# Antibody Fv design against a small secreted protein from Methylocystaceae

Target, a small secreted protein from Methylocystaceae: MISRRMTILALGLGLGLGAFAQPAVADPNYLEQAISDTKEAIAAGKQMESASFVEHIDDAYDHARSAVWQTPVDPIRKGIKYLRKAAKLAKGTSLDKRIDKATEQAELALEQFQSVK

Starting Fv, numbered sequentially along each chain: VH: QITLKESGPTLVKPTQTLTLTCTFSGFSLSTPGLGVSWIRQPPGKALEWLALILSDDDQFNNPSLKSRLTVTKDTSKNQVVLTMTNMDPVDTATYYCARSRQSKSMEYWGQGTLVTVSS VL: DIQMTQSPSSLSTSVGDRVTITCRASQGIDITVAWYQQKPGKAPKLLIYETDSLHSGVASRFSGSGSGTDFTFTISSLQPEDVATYFCQQDSSMPMTFGQGTKLEIK

Predicted starting complex, target first:
């Protein structure tokens, strides 16, 4: 997916034409992707699907890291911290109390990401 | 084994353009989540990060040098190229390329190449 | 830009001693840091990433901790092969920035 720099260039250069639809999303919003991944992790965690939970947490973490590099604000940093805790709690287990605690951390991460204007 | 190696001129004159090539093996820059950074270190001084290019073509350049830097990649050749314009004696440094991973920082570094800028 | 300030700039101590190096970020909340070892004429080597995670193949005597803007690197029992310069680095905010280094020597 294309960087914030390329997103700005594409939007600045390519979007001035009247009746044309918005270009296809060529430059995804990393924060929106992190939010989506975190929601999928929470859903998996509530169903006690630890492998799916970890997969979505790892995806959310990667997207959130890219998001904070483009937009360095504290809510994204705090969300990343919560995702890291969730990942540590969930690794090495398939179903147990640690997945519930990991899911709680993912919910805290989601709150932080969604608080970004 | 994962290896990276910097190549290019070791002596340039002020105002000239420096072109350095990072050739790597043991990984592909088409693999999601990977990137290559360029870093330099003037003799006896701190490391300075220059640029990062990611597998998805996102680039981040140090704003203190952004007008002077261009980074490109050729995934089929396992190469990343740094171009730096208008060299000055203060740019004398050892230049490194390193594999970057968002969750693990700069895990693997090339041996570095000393570039001297003098008349 | 986040500036990373290391302390001390140099340190001389004995084999077996506990070594502590600190790194302070000029701003930011909940950043993470990496720690690198660099021997003369060699490239830096990653020891610690994400503040407290030991890189694969790194000896367990190395550790990291910290939060907020204050970070600590520790060698629990100094070995002769640990003579090097150590750098902290943040990648939570662009541009990535390094501390100025701490030169570690044995008395």
């Amino acid at each position: 997916m294309i960087s914030r720099r390329m997103t700005i260039l594409a939007l600045g250069l390519g979007l001035g034409l009247g009746a044309f639809a918005q270009p296809a999303v060529a430059d995804p919003n990393y924060l929106e992707q992190a939010i989506s991944d975190t929601k999928e992790a929470i859903a998996a965690g509530k169903q006690m699907e630890s492998a799916s939970f970890v997969e979505h947490i790892d995806d959310a973490y990667d997207h959130a890291r890219s998001a904070v590099w483009q937009t360095p604000v504290d809510p994204i940093r705090k969300g990343i911290k919560y995702l890291r805790k969730a990942a540590k709690l969930a690794k090495g287990t398939s179903l147990d109390k640690r997945i519930d605690k990991a899911t709680e951390q993912a919910e805290l991460a989601l709150e932080q990401f969604q608080s970004v204007k | 084994q994962i290896t990276l190696k910097e190549s290019g001129p070791t002596l340039v004159k002020p105002t000239q353009t420096l072109t350095l090539t990072c050739t790597f093996s043991g990984f592909s820059l088409s693999t999601p989540g990977l990137g290559v950074s360029w870093i330099r270190q003037p003799p006896g001084k701190a490391l300075e990060w220059l640029a990062l290019i990611l597998s998805d073509d996102d680039q981040f350049n140090n704003p203190s040098l952004k007008s002077r830097l261009t980074v490109t990649k050729d995934t089929s050749k396992n190469q990343v190229v740094l171009t730096m314009t208008n060299m000055d004696p203060v740019d004398t440094a050892t230049y490194y390329c390193a594999r970057s991973r968002q969750s693990k920082s700069m895990e693997y570094w090339g041996q570095g190449t000393l570039v001297t800028v003098s008349s | 830009d986040i500036q990373m300030t290391q302390s001390p700039s140099s340190l001389s101590t004995s084999v077996g001693d506990r070594v502590t190096i600190t790194c302070r970020a000029s701003q930011g909340i909940d950043i993470t840091v990496a720690w690198y070892q660099q021997k003369p004429g060699k490239a830096p080597k990653l020891l610690i990433y994400e503040t407290d995670s030991l890189h694969s193949g790194v000896a367990s005597r190395f550790s990291g901790s910290g939060s907020g803007t204050d970070f600590t690197f520790t060698i629990s029992s100094l070995q002769p092969e640990d003579v090097a310069t150590y750098f902290c680095q943040q990648d939570s905010s662009m541009p990535m920035t390094f501390g100025q280094g701490t030169k570690l020597e044995i008395k």

All structures and binding effects here were computed rather than measured, and may be mistaken.

## The CDR-H2 loop

The first design combined VH Gln59→Tyr and Phe60→Ile. Neither original residue had assignable contacts, because the starting Fv could not be placed reliably on the target. The pair was predicted to destabilize the complex. Placement remained uncertain, leaving no structural explanation.

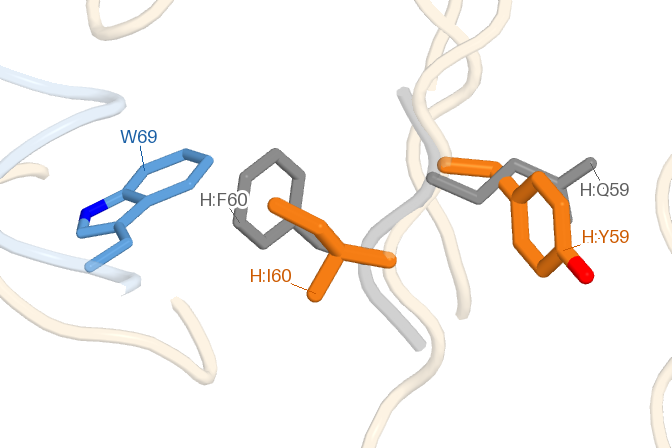
VH Gln59→Tyr and Phe60→Ile with target Trp69, the old binder overlaid on the new pose (old side chains gray, new ones orange, target residues blue). The close-ups each come from a single predicted structure, whose polar contacts are dashed; the text follows the consensus of the predictions, so the two can differ.

VH Asp58→Val changed a neighboring residue, also without known contacts. It was predicted to stabilize the complex greatly, and this became the working design. The Fv now took a defined pose, with the valine against target Arg4, Pro28 and Tyr30. A compact hydrocarbon probably suited the proline and tyrosine rings better than a carboxylate, which is costly to remove from water.

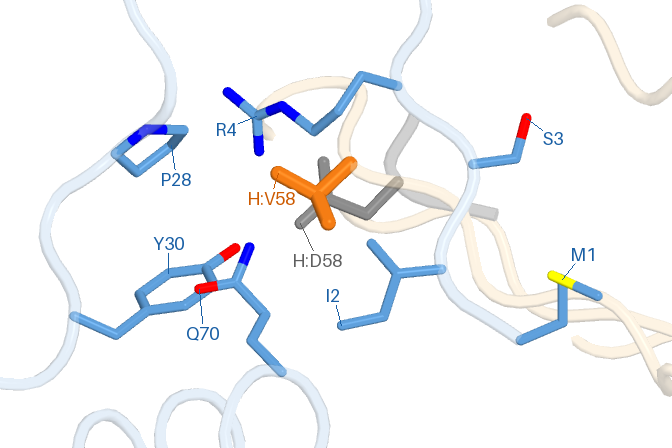
VH Asp58→Val with target residues including Arg4, Pro28 and Tyr30.

VH Asp56→Ile replaced a hydrogen-bond partner of target Tyr30. The prediction was a less stable complex. Isoleucine lay against target Pro28 and Tyr30 in a shifted pose, but nonpolar contact apparently could not make up for the lost bond.

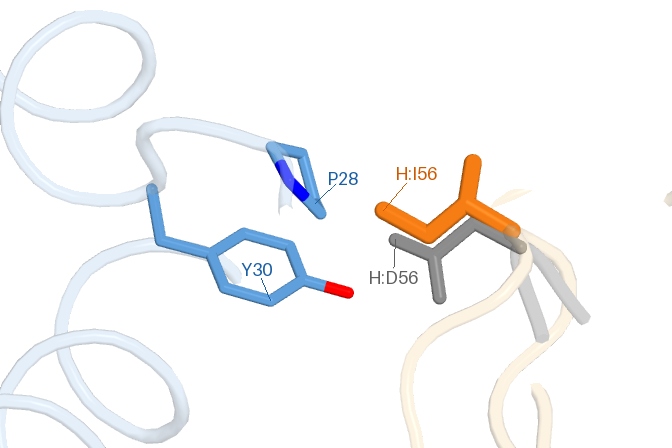
VH Asp56→Ile with target Pro28 and Tyr30.

## The helix around target Arg65 and its flanks

VL Asp91→Gly altered a residue that formed a salt bridge with target Arg65 and backbone hydrogen bonds to Arg65 and Trp69. It was predicted to destabilize the complex. Glycine kept only the bond to Trp69, and the pose moved. Losing the charge pair was the likely cost, perhaps compounded by a more flexible loop.

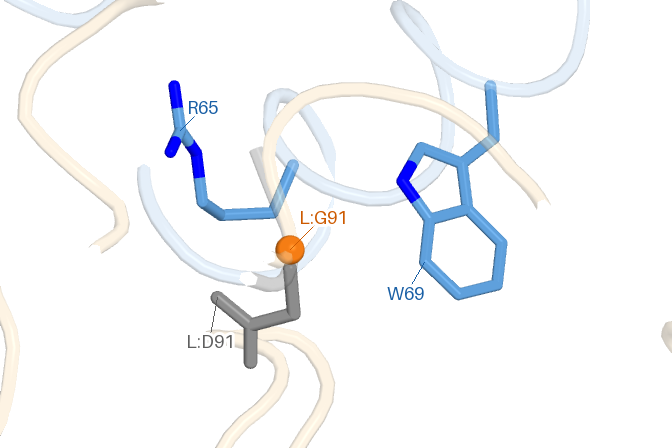
VL Asp91→Gly with target Arg65 and Trp69.

The next design paired VH Ser103→Val with VL Glu50→Tyr. The serine had touched target Tyr61 and hydrogen-bonded to Asp62, while the glutamate had bonded to target Tyr61 and, through backbone, Arg84. Together the mutations lowered predicted stability. In a shifted pose, valine met target Arg65, Ser66 and Trp69, and tyrosine hydrogen-bonded to Asp62 instead of Tyr61. Disrupted polar pairing may have been responsible, though neither mutation was isolated.

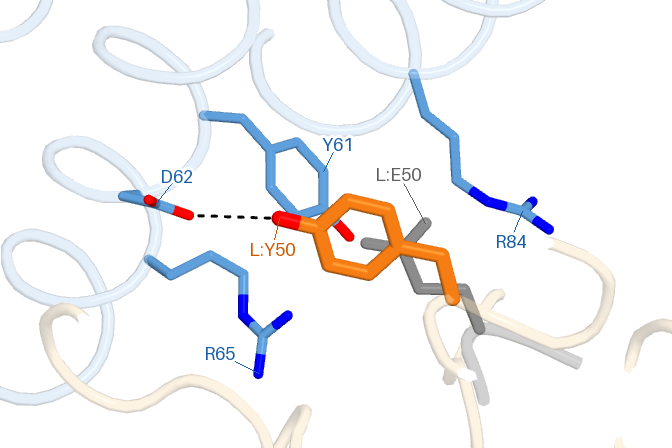
VL Glu50→Tyr with target Tyr61, Asp62, Arg65 and Arg84.

VH Val58→Ile added one carbon to the side chain resting on target Arg4, Pro28 and Tyr30. The complex was predicted to be destabilized. Isoleucine retained Pro28 and Tyr30 but lost Arg4, suggesting that size and shape mattered here alongside hydrophobicity.

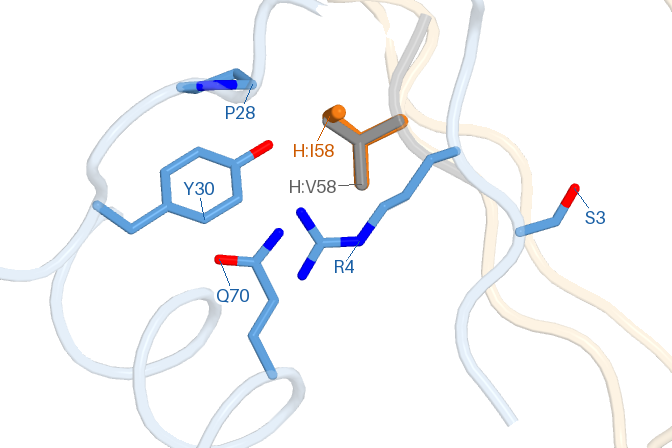
VH Val58→Ile with target residues including Arg4, Pro28 and Tyr30.

VH Gln102→Glu put a charge on a residue that contacted target Asp62, Arg65 and Trp69 and hydrogen-bonded to Ser66 and Arg65. Destabilization was predicted. Those contacts survived a shift in pose, but the new carboxylate sat close to target Asp62, where like charges probably repelled.

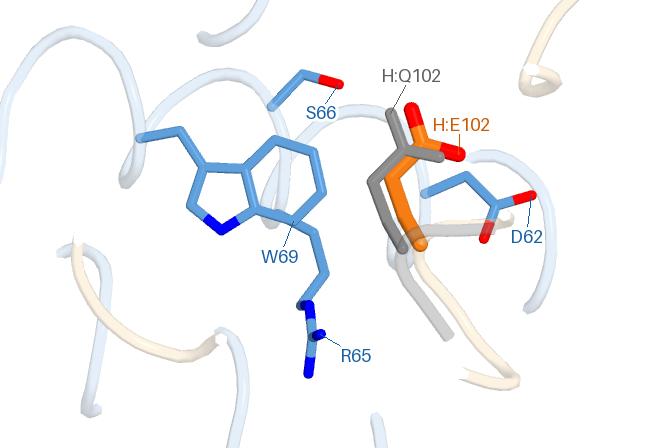
VH Gln102→Glu with target Asp62, Arg65, Ser66 and Trp69, the old binder overlaid on the new pose.

## Around target Trp69

VH Leu52→Tyr enlarged a side chain lying against target Trp69. This was predicted to destabilize the complex. Tyrosine only grazed the tryptophan, and although VH Trp49 gained contact with it, VH Gln102 lost its packing there and VL Asp91 its backbone bond. The rigid ring may have crowded a site shared by several loops.

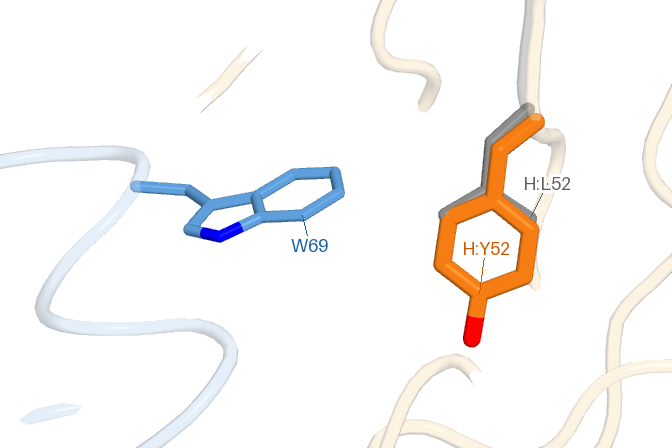
VH Leu52→Tyr with target Trp69.

VH Ser103→Thr came with VL Ile29→Leu. The serine had engaged target Tyr61 and Asp62, whereas the isoleucine had only brushed Arg77. Predicted stability was essentially unchanged, and neither mutation was kept. Threonine bonded to the backbone of target Arg65 and touched Ser66 and Trp69, while leucine brushed Asp74. A new salt bridge from VH Lys104 to target Asp62 may have offset the serine's lost bonds.

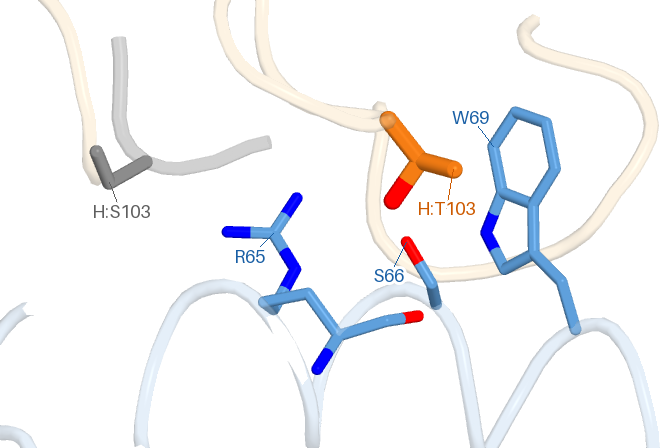
VH Ser103→Thr with target Arg65, Ser66 and Trp69, the old binder overlaid on the new pose.

VH Phe60→Ala shortened a residue in contact with target Ile2, Trp69 and Gln70. It was predicted to destabilize the complex severely. The Fv could no longer be placed with confidence, suggesting that the broad aromatic surface had helped anchor it.

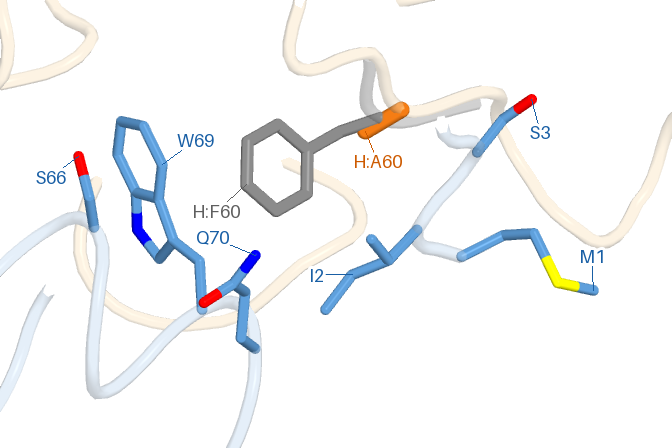
VH Phe60→Ala overlaid on the earlier pose, with target residues including Ile2, Trp69 and Gln70.

## The VL loops and neighboring CDR-H3

VL Glu50→Trp replaced the acid that rested against target Tyr61 and hydrogen-bonded to Tyr61 and Arg84. The modelled complex became less stable. Tryptophan kept a bond to Tyr61 and spread across target Arg84, Ala87 and Lys88, but VH Gln102 lost interactions with Asp62 and Arg65. This basic surface probably favored a negative charge over added bulk.

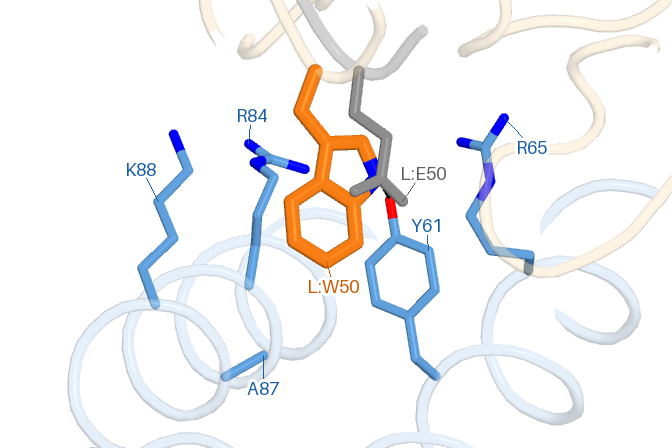
VL Glu50→Trp with target Tyr61, Arg65, Arg84, Ala87 and Lys88.

Another design joined VL Ile31→Glu and Ser92→Ala. The isoleucine had no consistent partner, and the serine lightly touched target Arg65, Val68 and Trp69. The pair was predicted to stabilize the complex, and both entered the working design. Glutamate just reached target Arg84, and alanine kept the serine's faint contacts. Nearby, VL Glu50 gained a salt bridge to target Arg84 while VL Asp30 lost one to Lys81. The benefit may have been indirect and could not be assigned to either mutation.

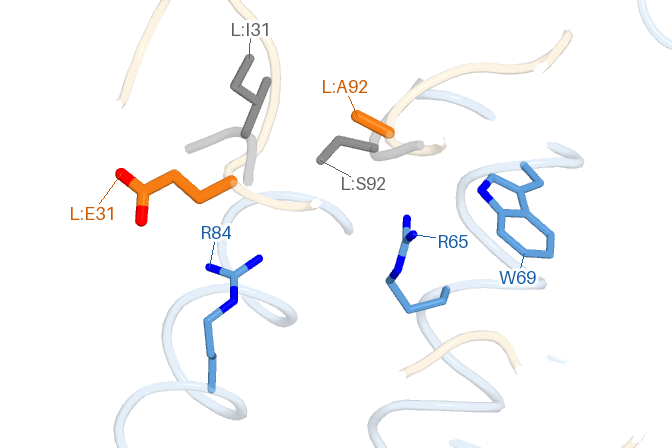
VL Ile31→Glu and Ser92→Ala with target Arg65, Trp69 and Arg84.

VH Gln102→Ile exchanged the amide that hydrogen-bonded to target Ser66 and lay against Asp62, Arg65 and Trp69. A destabilized complex was predicted. The pose shifted, and isoleucine touched Arg65, Ser66 and Trp69 without the hydrogen bond. Taken with the glutamate result, this suggested a preference for a polar but uncharged side chain.

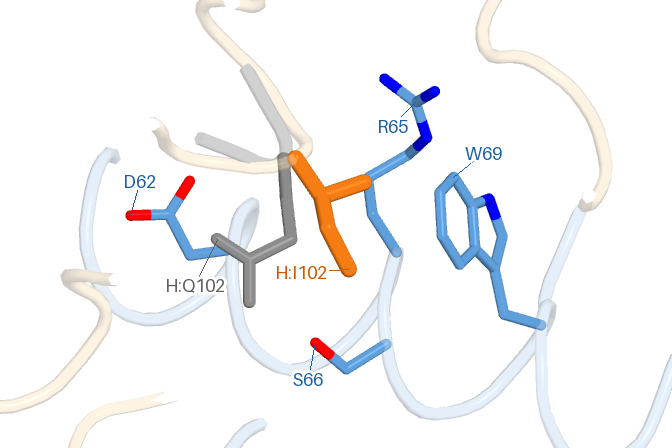
VH Gln102→Ile with target Asp62, Arg65, Ser66 and Trp69.

VH Ser103→Arg and VL Met96→Asp introduced two charges, where serine had contacted target Tyr61 and Asp62 and methionine had contacted Trp69. They were predicted to destabilize the complex. In the altered pose, arginine made a backbone bond to target Arg65 but no salt bridge to Asp62, while aspartate remained against Trp69. Placing an acid on that aromatic ring was a plausible penalty, although either mutation could have been responsible.

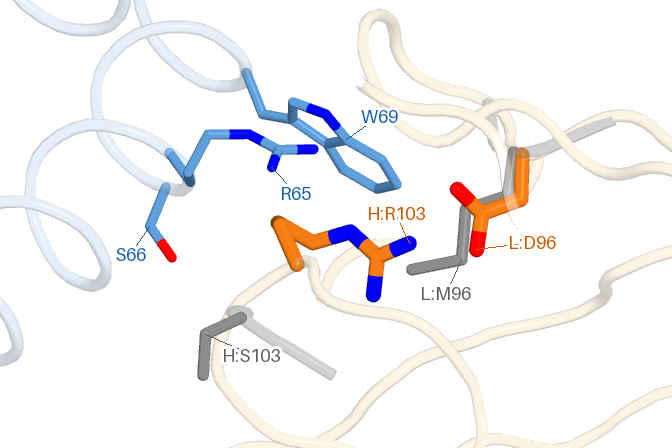
VH Ser103→Arg and VL Met96→Asp with target Arg65, Ser66 and Trp69, the old binder overlaid on the new pose.

VL Glu31→Leu revisited the residue that just reached target Arg84. Stabilization was predicted, and leucine joined the working design. It settled against Arg84 as the pose shifted, while VL Asp30 gained a salt bridge and VL Thr32 a hydrogen bond to the same arginine. Leucine probably supplied nonpolar contact while its neighbors satisfied the charge. The contacts did not explain why the original isoleucine had not done likewise.

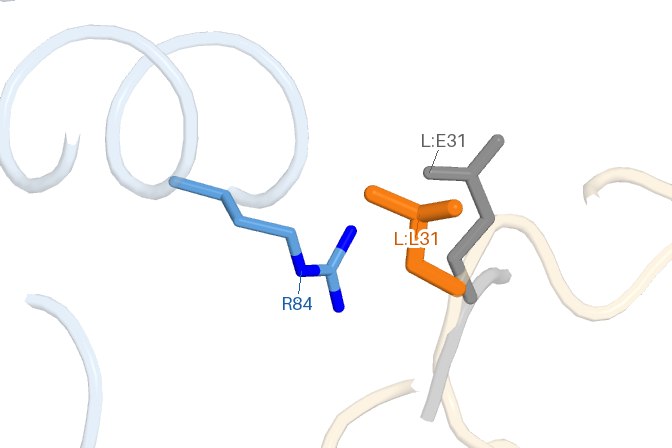
VL Glu31→Leu with target Arg84, the old binder overlaid on the new pose.

VL Thr32→Ser and Ser93→Glu changed, respectively, a hydrogen-bond partner of target Arg84 and a residue skimming target Trp69. The predicted effect was about neutral, and the working design was retained. Serine preserved the bond, and glutamate formed a salt bridge with target Arg77. That bridge may have repaid little more than the cost of shedding water, or the two mutations may have offset each other.

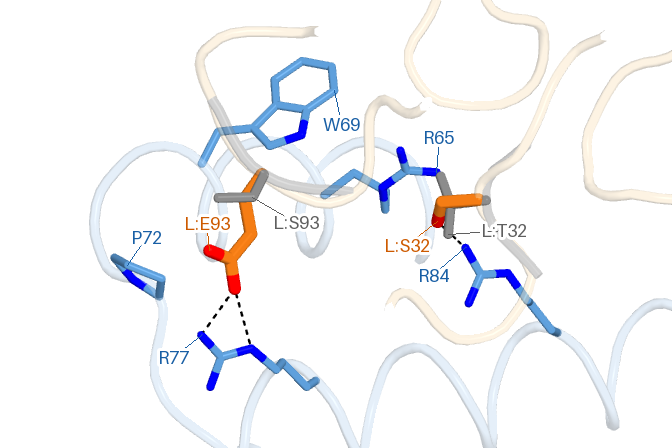
VL Thr32→Ser and Ser93→Glu with target residues including Trp69, Arg77 and Arg84.

## The interface as a whole

The best design carried VH Asp58→Val, VL Ile31→Leu (by way of glutamate) and VL Ser92→Ala. Its complex was confidently modelled and predicted to be far more stable than the starting one.

Its sequence: VH: QITLKESGPTLVKPTQTLTLTCTFSGFSLSTPGLGVSWIRQPPGKALEWLALILSDDVQFNNPSLKSRLTVTKDTSKNQVVLTMTNMDPVDTATYYCARSRQSKSMEYWGQGTLVTVSS VL: DIQMTQSPSSLSTSVGDRVTITCRASQGIDLTVAWYQQKPGKAPKLLIYETDSLHSGVASRFSGSGSGTDFTFTISSLQPEDVATYFCQQDASMPMTFGQGTKLEIK

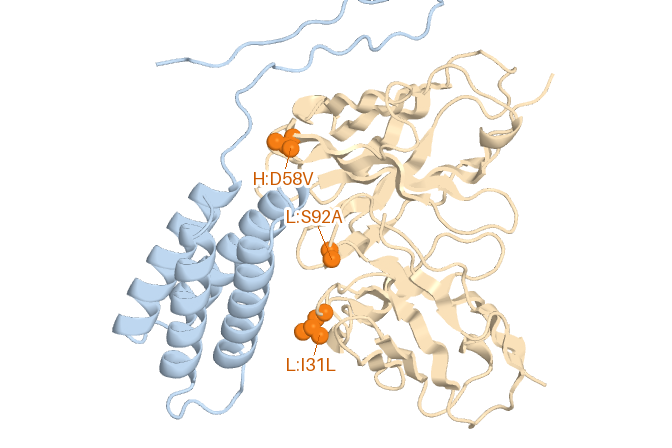
The final complex, with the target pale blue, the binder pale orange and side chains that differ from the start as orange spheres.

The predictions favored well-fitted hydrophobic side chains at two patches. Target Trp69 was surrounded by VH Leu52 and Phe60 and VL Met94 and Met96. Target Pro28 and Tyr30 were best served by compact VH Val58 alongside hydrogen-bonding VH Asp56.

Along the charged helices, they favored acids at VL 91 and 50, facing target Arg65 and Arg84, and a neutral amide at VH 102, bonding to target Ser66 beside Asp62. A small hydroxyl residue appeared suitable at VH 103, though it was never varied alone. Target Arg84 also took nonpolar contact from VL Leu31, flanked by polar VL Asp30 and Thr32. Salt bridges from VH Arg101 to target Asp62 and from VL Asp52 to target Lys88 were modelled but never probed.

The predictions argued against removing the ring at VH 60, adding bulk at VH 52, VH 58 or VL 50, putting an acid beside target Asp62, or trading established polar interactions for hydrophobic contact alone.